Substitutions in a minibinder against BcsN

The target was the cellulose biosynthesis protein BcsN from Paracoccus.

Target sequence: MSKARGRVGAGWRRVRAIPLLLAGLALSACTEGPASLLTTPAQLQERTPFTQVAPTQSWINAPGIVLVMQRGLRGESQQRVALANQTGVPGDNVVVMRAQSLSGRPGRFGYEDFMSRIGGAPAPFEAVTSGDLISAEDDVGPYFWTEQRFGDSTICVLGIRRITSSQRLLPGTATVLDIMLRNCVLGEAEEALGPLMSGSVSAPPVTGAVVGESRVISPLAAPAVR

Starting binder sequence: DVVAEADVELGGLKIHITIYRRGDNIFFTLKMENDGKSIEAELQYDEEDDEVFTDFDFEDEALVRNIKQVVRMILSNAEIDDDQ

This is the structural model for those sequences.
């Protein structure tokens, strides 16, 4: 019982193997360009590296920007923004953004889909689901968030929102900007949420990338220099 | 050896970070410049335990935390690059 490999249909397959192989070859011919046809969005995301861009090229005007990484994918662009962190709570202060050109019908922010694309909800919010989030609204629309307090002085927030092109000028030709914030601060939730609030997300980025400091960008993302 | 480099600004300090691998170990060098003075430190990073080891005496624990965040972001990007 511990080694019970059920019979596979291998026996009947001997009789028709040659016709099945020919049929298989025909199906293979229908899938020419296999990498593009078989490559999922998740696989493309896994293979495309980010490039450092200047902090002034962030898509939001947040306080405490330390590093901005950007990449282009088919049909969207992404940024990862590292924020200053003065707390000892495990995990990173980060903004993760997706700028997409969607036709016609803006849905709502898909929390579970977004989190699965980035490898799960960040610590300490690993167990948080969309149903756990508090709904709120400001001048640029709704956002959803939760908090966790650590001791008397430290608070962490997880927040998400979708900004549409009707609410602000978005990067490139994007029609939606999806934003996830994980931010821990020494202070109150309002401070921790700041990078997600209208004061931060309503300002357009500086468009037109400037390559003047190319040595900061091009040699640092590349293989060994020396 | 060298895996990646980056320049960041933290608390008014301009910091050049060089990340390199020696065997299974990850190291990074910080070149910090302020008022024409340059200070260098070398740190070993243990990814598994998220710990940093160095002979340099950092007075600001928040600075080290922020540098670790930057290093983690850069390293995850370098690992994507290896999948060519």
């Amino acid at each position: 019982m511990s080694k019970a490999r059920g019979r596979v249909g291998a026996g009947w397959r001997r009789v028709r193997a040659i016709p099945l192989l020919l049929a298989g070859l025909a199906l293979s011919a229908c899938t020419e360009g296999p990498a593009s046809l078989l490559t999922t969005p998740a696989q493309l995301q896994e293979r495309t590296p980010f490039t450092q861009v200047a902090p002034t090229q962030s898509w939001i005007n947040a306080p405490g920007i330390v590093l901005v990484m950007q990449r282009g994918l088919r049909g969207e662009s992404q940024q990862r923004v590292a924020l200053a962190n003065q707390t000892g709570v495990p995990g990173d202060n980060v903004v993760v953004m997706r700028a997409q050109s969607l036709s016609g019908r803006p849905g709502r922010f898909g929390y579970e889909d977004f989190m699965s694309r980035i490898g799960g909800a960040p610590a300490p919010f690993e167990a948080v689901t969309s149903g756990d989030l508090i709904s709120a609204e400001d001048d640029v629309g709704p956002y959803f968030w939760t908090e966790q307090r650590f001791g008397d002085s430290t608070i962490c927030v997880l927040g998400i929102r979708r900004i549409t092109s009707s609410q602000r000028l978005l990067p490139g030709t994007a029609t939606v900007l999806d934003i996830m914030l994980r931010n821990c601060v020494l202070g109150e939730a309002e401070e921790a949420l700041g990078p997600l609030m209208s004061g931060s997300v309503s300002a357009p980025p500086v468009t037109g990338a400037v390559v003047g400091e190319s040595r900061v960008i091009s040699p640092l993302a590349a293989p060994a220099v020396r | 050896d060298v895996v990646a480099e980056a320049d960041v600004e933290l608390g008014g300090l301009k910091i050049h970070i060089t990340i390199y691998r020696r065997g299974d170990n990850i190291f990074f060098t910080l070149k910090m410049e302020n008022d024409g003075k340059s200070i260098e430190a070398e740190l070993q990073y243990d990814e598994e335990d998220d710990e940093v080891f160095t002979d340099f005496d950092f007075e600001d624990e928040a600075l080290v935390r922020n540098i670790k965040q930057v290093v983690r972001m850069i390293l995850s990007n370098a690992e994507i690059d290896d999948d060519q």

Every structure described here, and every gain, loss or lack of change in binding, was computed rather than measured.

The first candidate combined Q69M, R72M and D83G. On the binder's helix, Q69 had hydrogen-bonded to target N85 and the backbone of L83 and N93, and R72 had formed a salt bridge with target D92; loop residue D83 had no stable contact. Predicted binding trailed that of the starting design. M69 rested against target A82 and D92, while M72 and G83 made no lasting contact. Methionine probably could not make up for the lost polar bonds, although no substitution was tested alone.

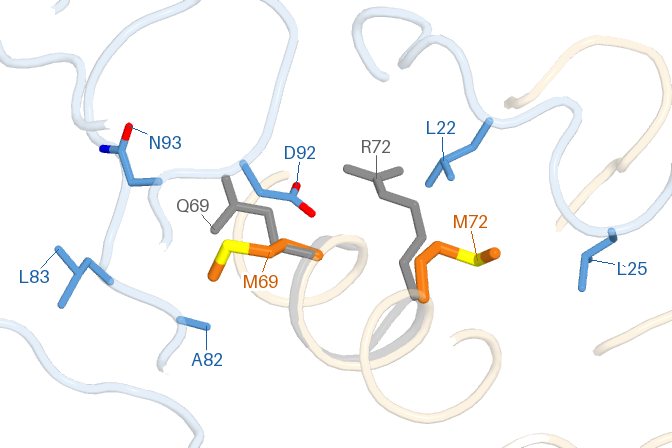
Q69M and R72M, with old side chains gray, new ones orange, and target residues including A82, L83, D92 and N93 blue. Throughout, dashed lines are the polar contacts of just the one model drawn; only those that persist from model to model count as bonds in the text.

N77T changed a helix residue that had touched target P49, F50 and M69 and hydrogen-bonded to the F50 backbone. The substitution raised predicted affinity greatly, and this candidate became the incumbent. In a shifted pose, T77 lay against target F50, M69 and R80 and bonded backbone to backbone with F50, while binder M73 also reached target V81 and V94. A compact, less polar side chain may have suited this partly hydrophobic patch better.

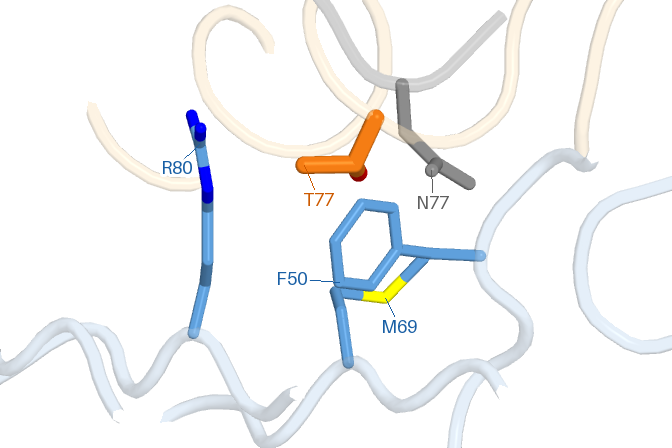
N77T with target F50, M69 and R80.

Next came E51Q and V52L, at strand positions without target contacts, together with T77N, which removed the threonine from target F50, M69 and R80. Computationally, this candidate bound less well than the incumbent. N77 touched target P49 and F50 and bonded to the F50 backbone, but missed M69 and R80. The reversion was the likeliest cause given the previous result, though the strand substitutions may have contributed.

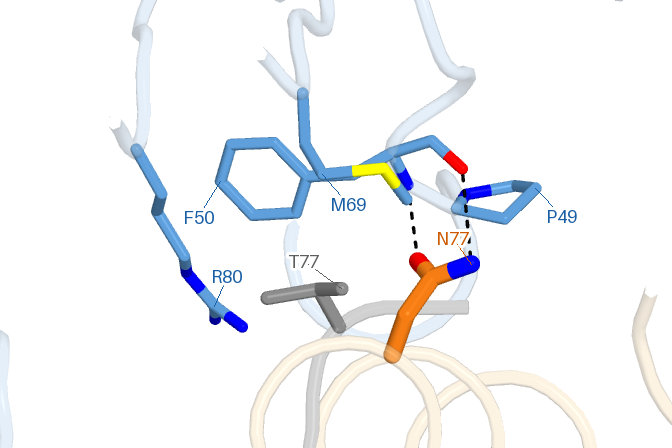
T77N with target P49, F50, M69 and R80.

R65K replaced a helix arginine that had leaned on target T87 and hydrogen-bonded to its backbone. In this candidate, the modelled interaction was greatly weakened. K65 touched target N85 and T87 without that bond. Binder Q69 gained contact with target A82 but lost its bond to N85, and binder M73 left target V81 and V94. Keeping the charge was apparently not enough here to hold the surrounding contacts in place.

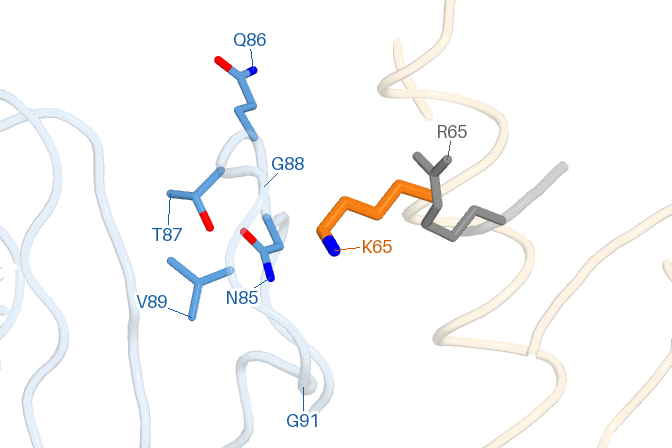
R65K with target loop residues including N85, T87 and V89.

The binder was then altered by E48D, in a loop that did not engage the target. Its predicted grip stayed about the same, and the incumbent was retained. D48 found no partner either, consistent with a conservative change outside the interface.

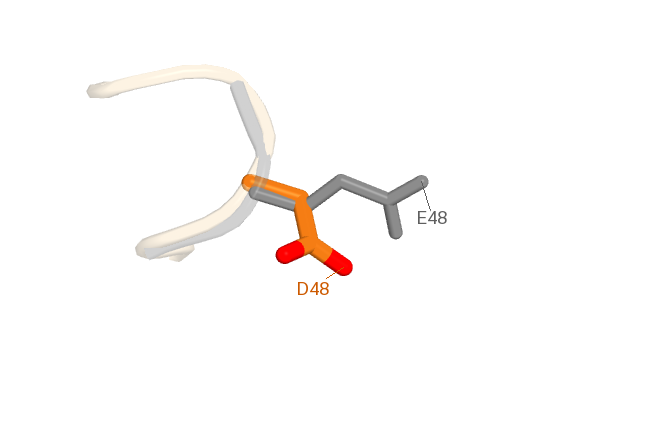
E48D, with no target residue near enough to show.

R65S put a short polar side chain in place of the arginine bonded to target T87. Predicted binding fell far behind that of the incumbent. S65 had no stable contact, and the binder adopted a different pose. Serine was probably too short to reach the target loop, which suggested that position 65 helped orient the helix.

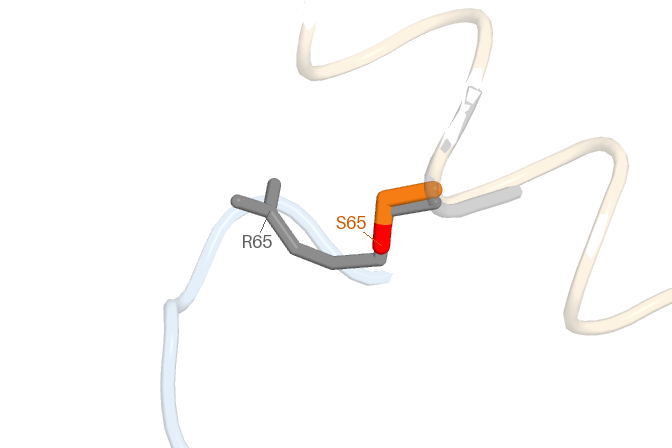
R65S, with no target residue within drawing range.

Another candidate joined the strand substitutions A4M and F53D to D57E in a loop; none of the original residues had held a target contact. Together they lowered predicted affinity. The replacements made no stable contacts either, leaving the loss unexplained. Exchanging an aromatic strand residue for aspartate might have unsettled the fold, but F53D was not isolated.

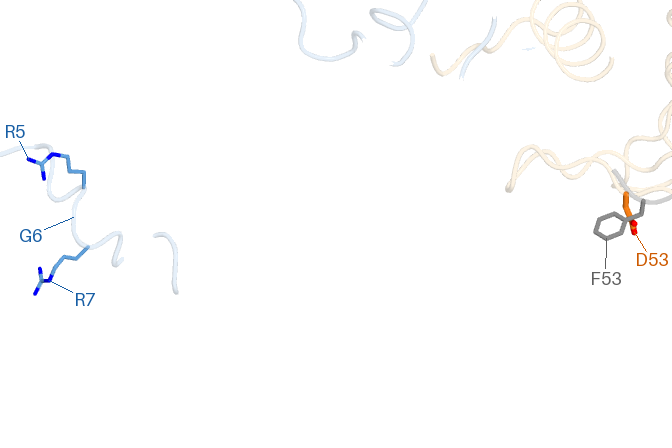
F53D with target R5, G6 and R7.

F58Y added a hydroxyl to a binder loop residue that had no regular partner on the target. Computationally, the candidate bound unfavorably compared with the incumbent. The pose moved and Y58 gained no contact, so the interface offered no clear reason.

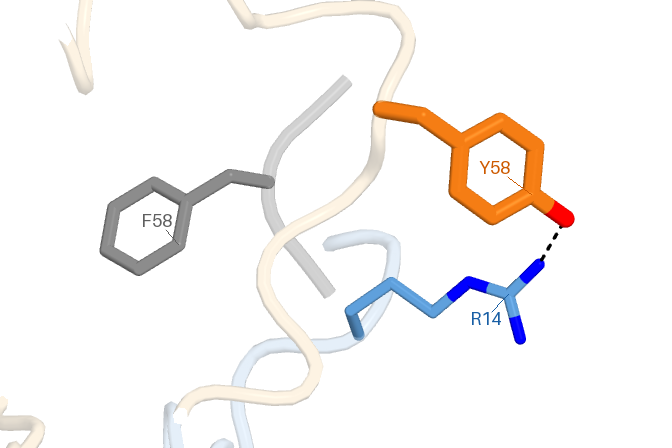
F58Y with target R14.

D57G removed the side chain of the neighboring loop residue, which likewise had not engaged the target. The predicted interaction was weakened. G57 made no lasting contact; the added flexibility of glycine was a possible cause, but the contacts did not establish one.

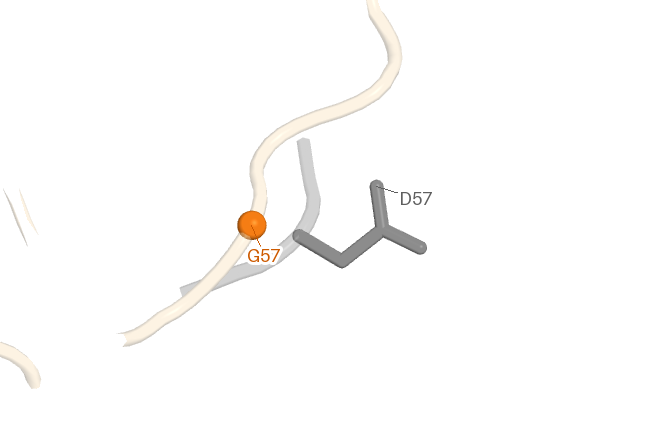
D57G, with no target residue close enough to appear.

The binder's helix was altered by V70H, where valine had only grazed target V66 and L67. Its predicted grip loosened sharply. The candidate could not be placed reliably on the target, so its contacts were unknown. A bulkier, more polar ring may have fitted poorly beside these hydrophobic residues.

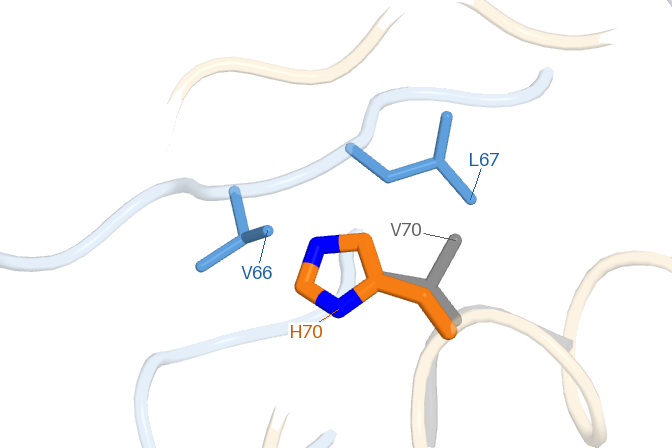
V70H overlaid on the earlier pose, with target V66 and L67.

E48L made a hydrophobic residue of the loop glutamate that had no target partner. Predicted binding resembled that of the incumbent, which stayed in place. L48 also formed no stable contact. Taken with E48D, this suggested that the position tolerated quite different chemistry.

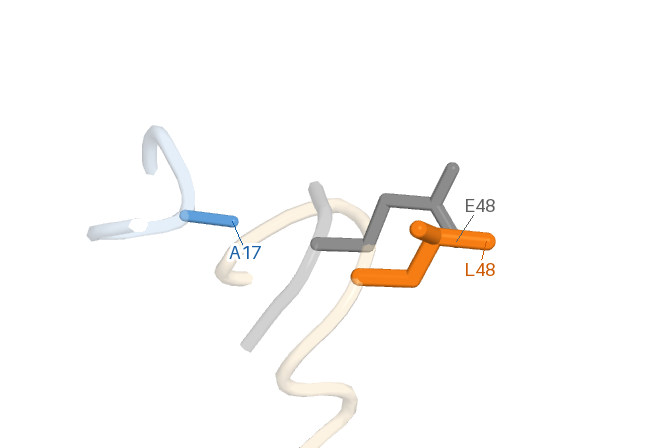
E48L with target A17.

L43V, M73L and I74L were tried together. Strand residue L43 had no target contact; on the helix, M73 had lain against target L67, M69, R80, V81, A82 and V94, while I74 had just brushed L67. The combination raised predicted affinity and became the incumbent. L73 kept target L67, M69, R80 and A82, L74 settled against L67 and M69, and V43 stayed out of contact. The adjacent leucines may have covered the hydrophobic strand surface better, although the gain could not be assigned to any one substitution.

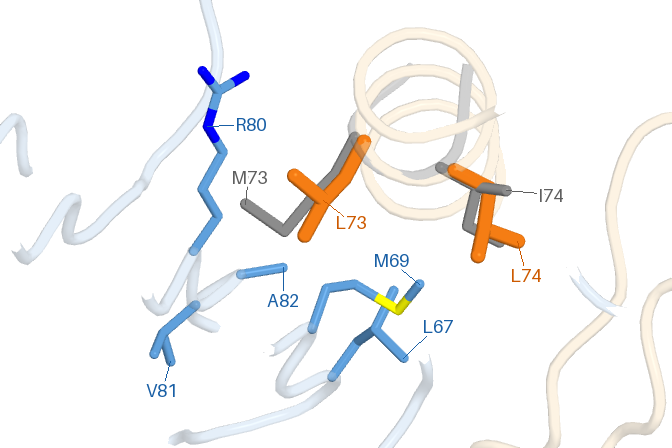
M73L and I74L with target L67, M69, R80, V81 and A82.

L73H replaced the new leucine facing target L67, M69, R80 and A82. In the computation, this candidate bound far less well than the incumbent. No dependable pose emerged. As at position 70, the likely difficulty was burying a polar ring against a mostly nonpolar surface.

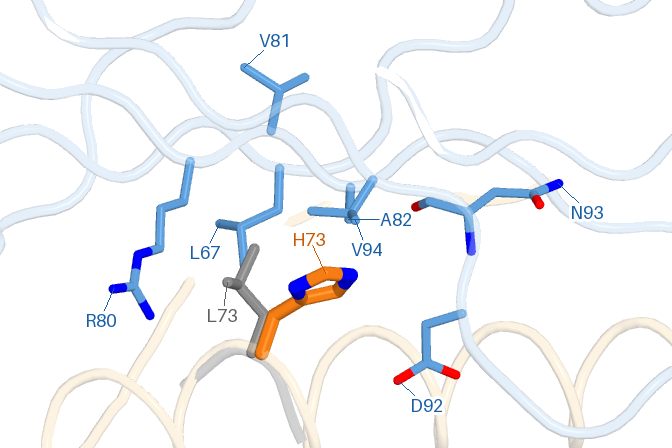
L73H overlaid on the earlier pose, with target residues including L67, R80 and A82.

The next candidate carried A6V, E59D and R65K. Strand residue A6 had lightly touched target Q52 and L67, loop residue E59 had no partner, and R65 had contacted target N85 and T87, bonding to the T87 backbone. The modelled interaction was much weakened. V6 met target Q52, while K65 still touched N85 and T87 but bonded to the V89 backbone instead. Binder V8 lost target L67, binder Q69 lost its bond to N85, and binder R72 no longer packed against D92. These scattered losses plausibly accounted for the decline.

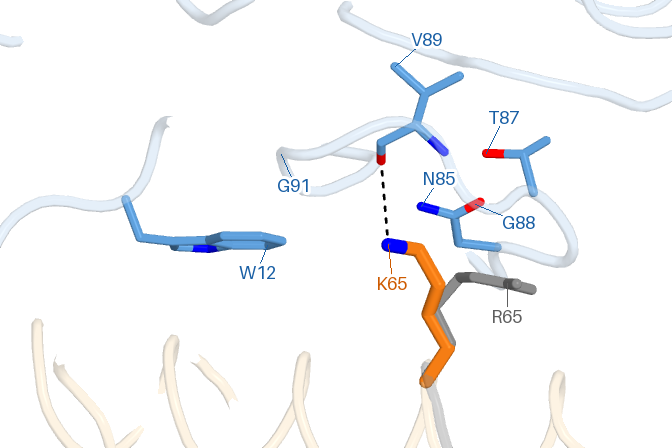
R65K with target residues including N85, T87 and V89.

The incumbent was then altered by R65K alone, again removing the arginine from target N85 and T87. Its predicted grip was about unchanged, and the substitution was not carried forward. K65 touched target N85 and bonded to the V89 backbone, and the bond from binder Q69 to N85 survived. That bond had been lost in both earlier lysine candidates, which may explain the difference. The preceding decline therefore seemed to involve A6V or E59D, whether independently or in combination with lysine.

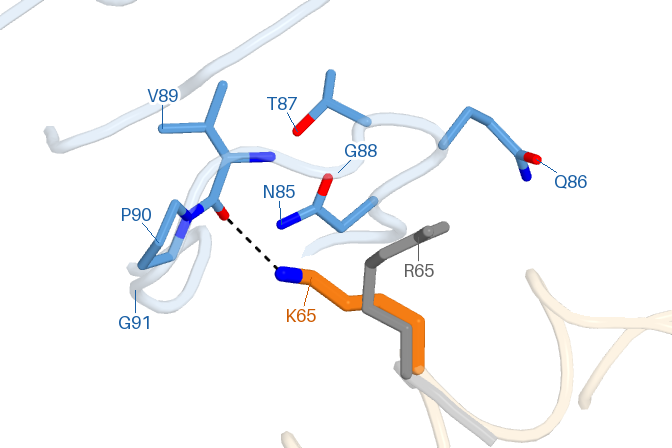
R65K with target residues including N85, V89 and P90.

V3A, A4V and F27K changed binder strand positions that had no persistent target contact. Predicted binding trailed that of the incumbent. The new residues made no contacts, but the pose shifted and binder I80 lost target R47. An indirect effect through the binder's sheet was possible, with no single substitution identifiable as the cause.

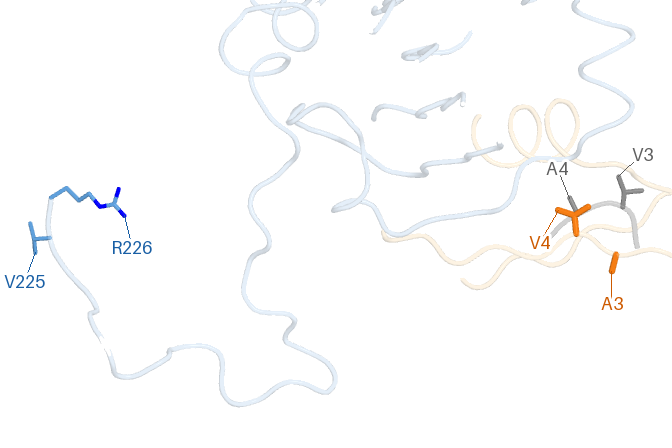
V3A and A4V with target V225 and R226.

The best design overall carried L43V, M73L, I74L and N77T. It was predicted to bind far better than the starting design, and its interface was modelled with confidence.

Final binder sequence: DVVAEADVELGGLKIHITIYRRGDNIFFTLKMENDGKSIEAEVQYDEEDDEVFTDFDFEDEALVRNIKQVVRLLLSTAEIDDDQ

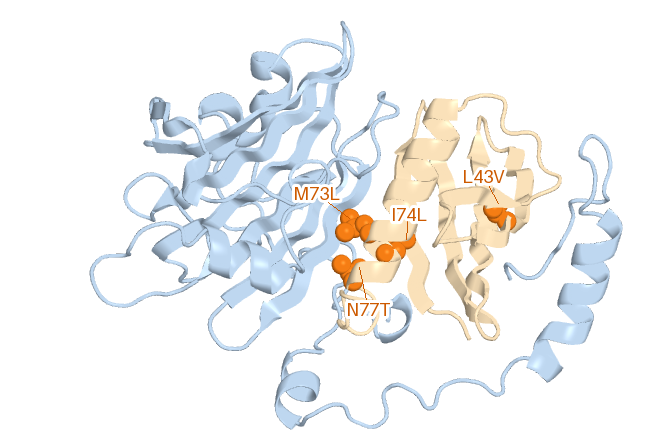
The final complex, with the target pale blue, the binder pale orange and side chains changed from the start as orange spheres.

The predictions favored a binder helix with a polar section followed by a hydrophobic one. In the polar section, R65 and N66 bonded to the target backbone at T87 and N85 respectively, Q69 bonded to target L83, N85 and N93, and R72 paired with target D92. Position 65 appeared to need a long hydrogen-bond donor, with arginine more dependable than lysine. Further along, the best arrangement placed leucines at 73 and 74 against target L67 and M69, and threonine rather than asparagine at 77 against target F50 and M69. On the flanks, binder V8 and L10 covered target V66, binder D7 made a backbone hydrogen bond with target Q52, and binder I80 and D81 met target R47 through packing and a salt bridge.

The predictions argued against histidine at binder positions 70 or 73, serine at 65, and changes that broke the bond between binder Q69 and target N85. Position 48 tolerated both replacements tried, but other candidates changed only outside the interface lowered predicted binding, so a lack of target contact did not make a residue safe to replace.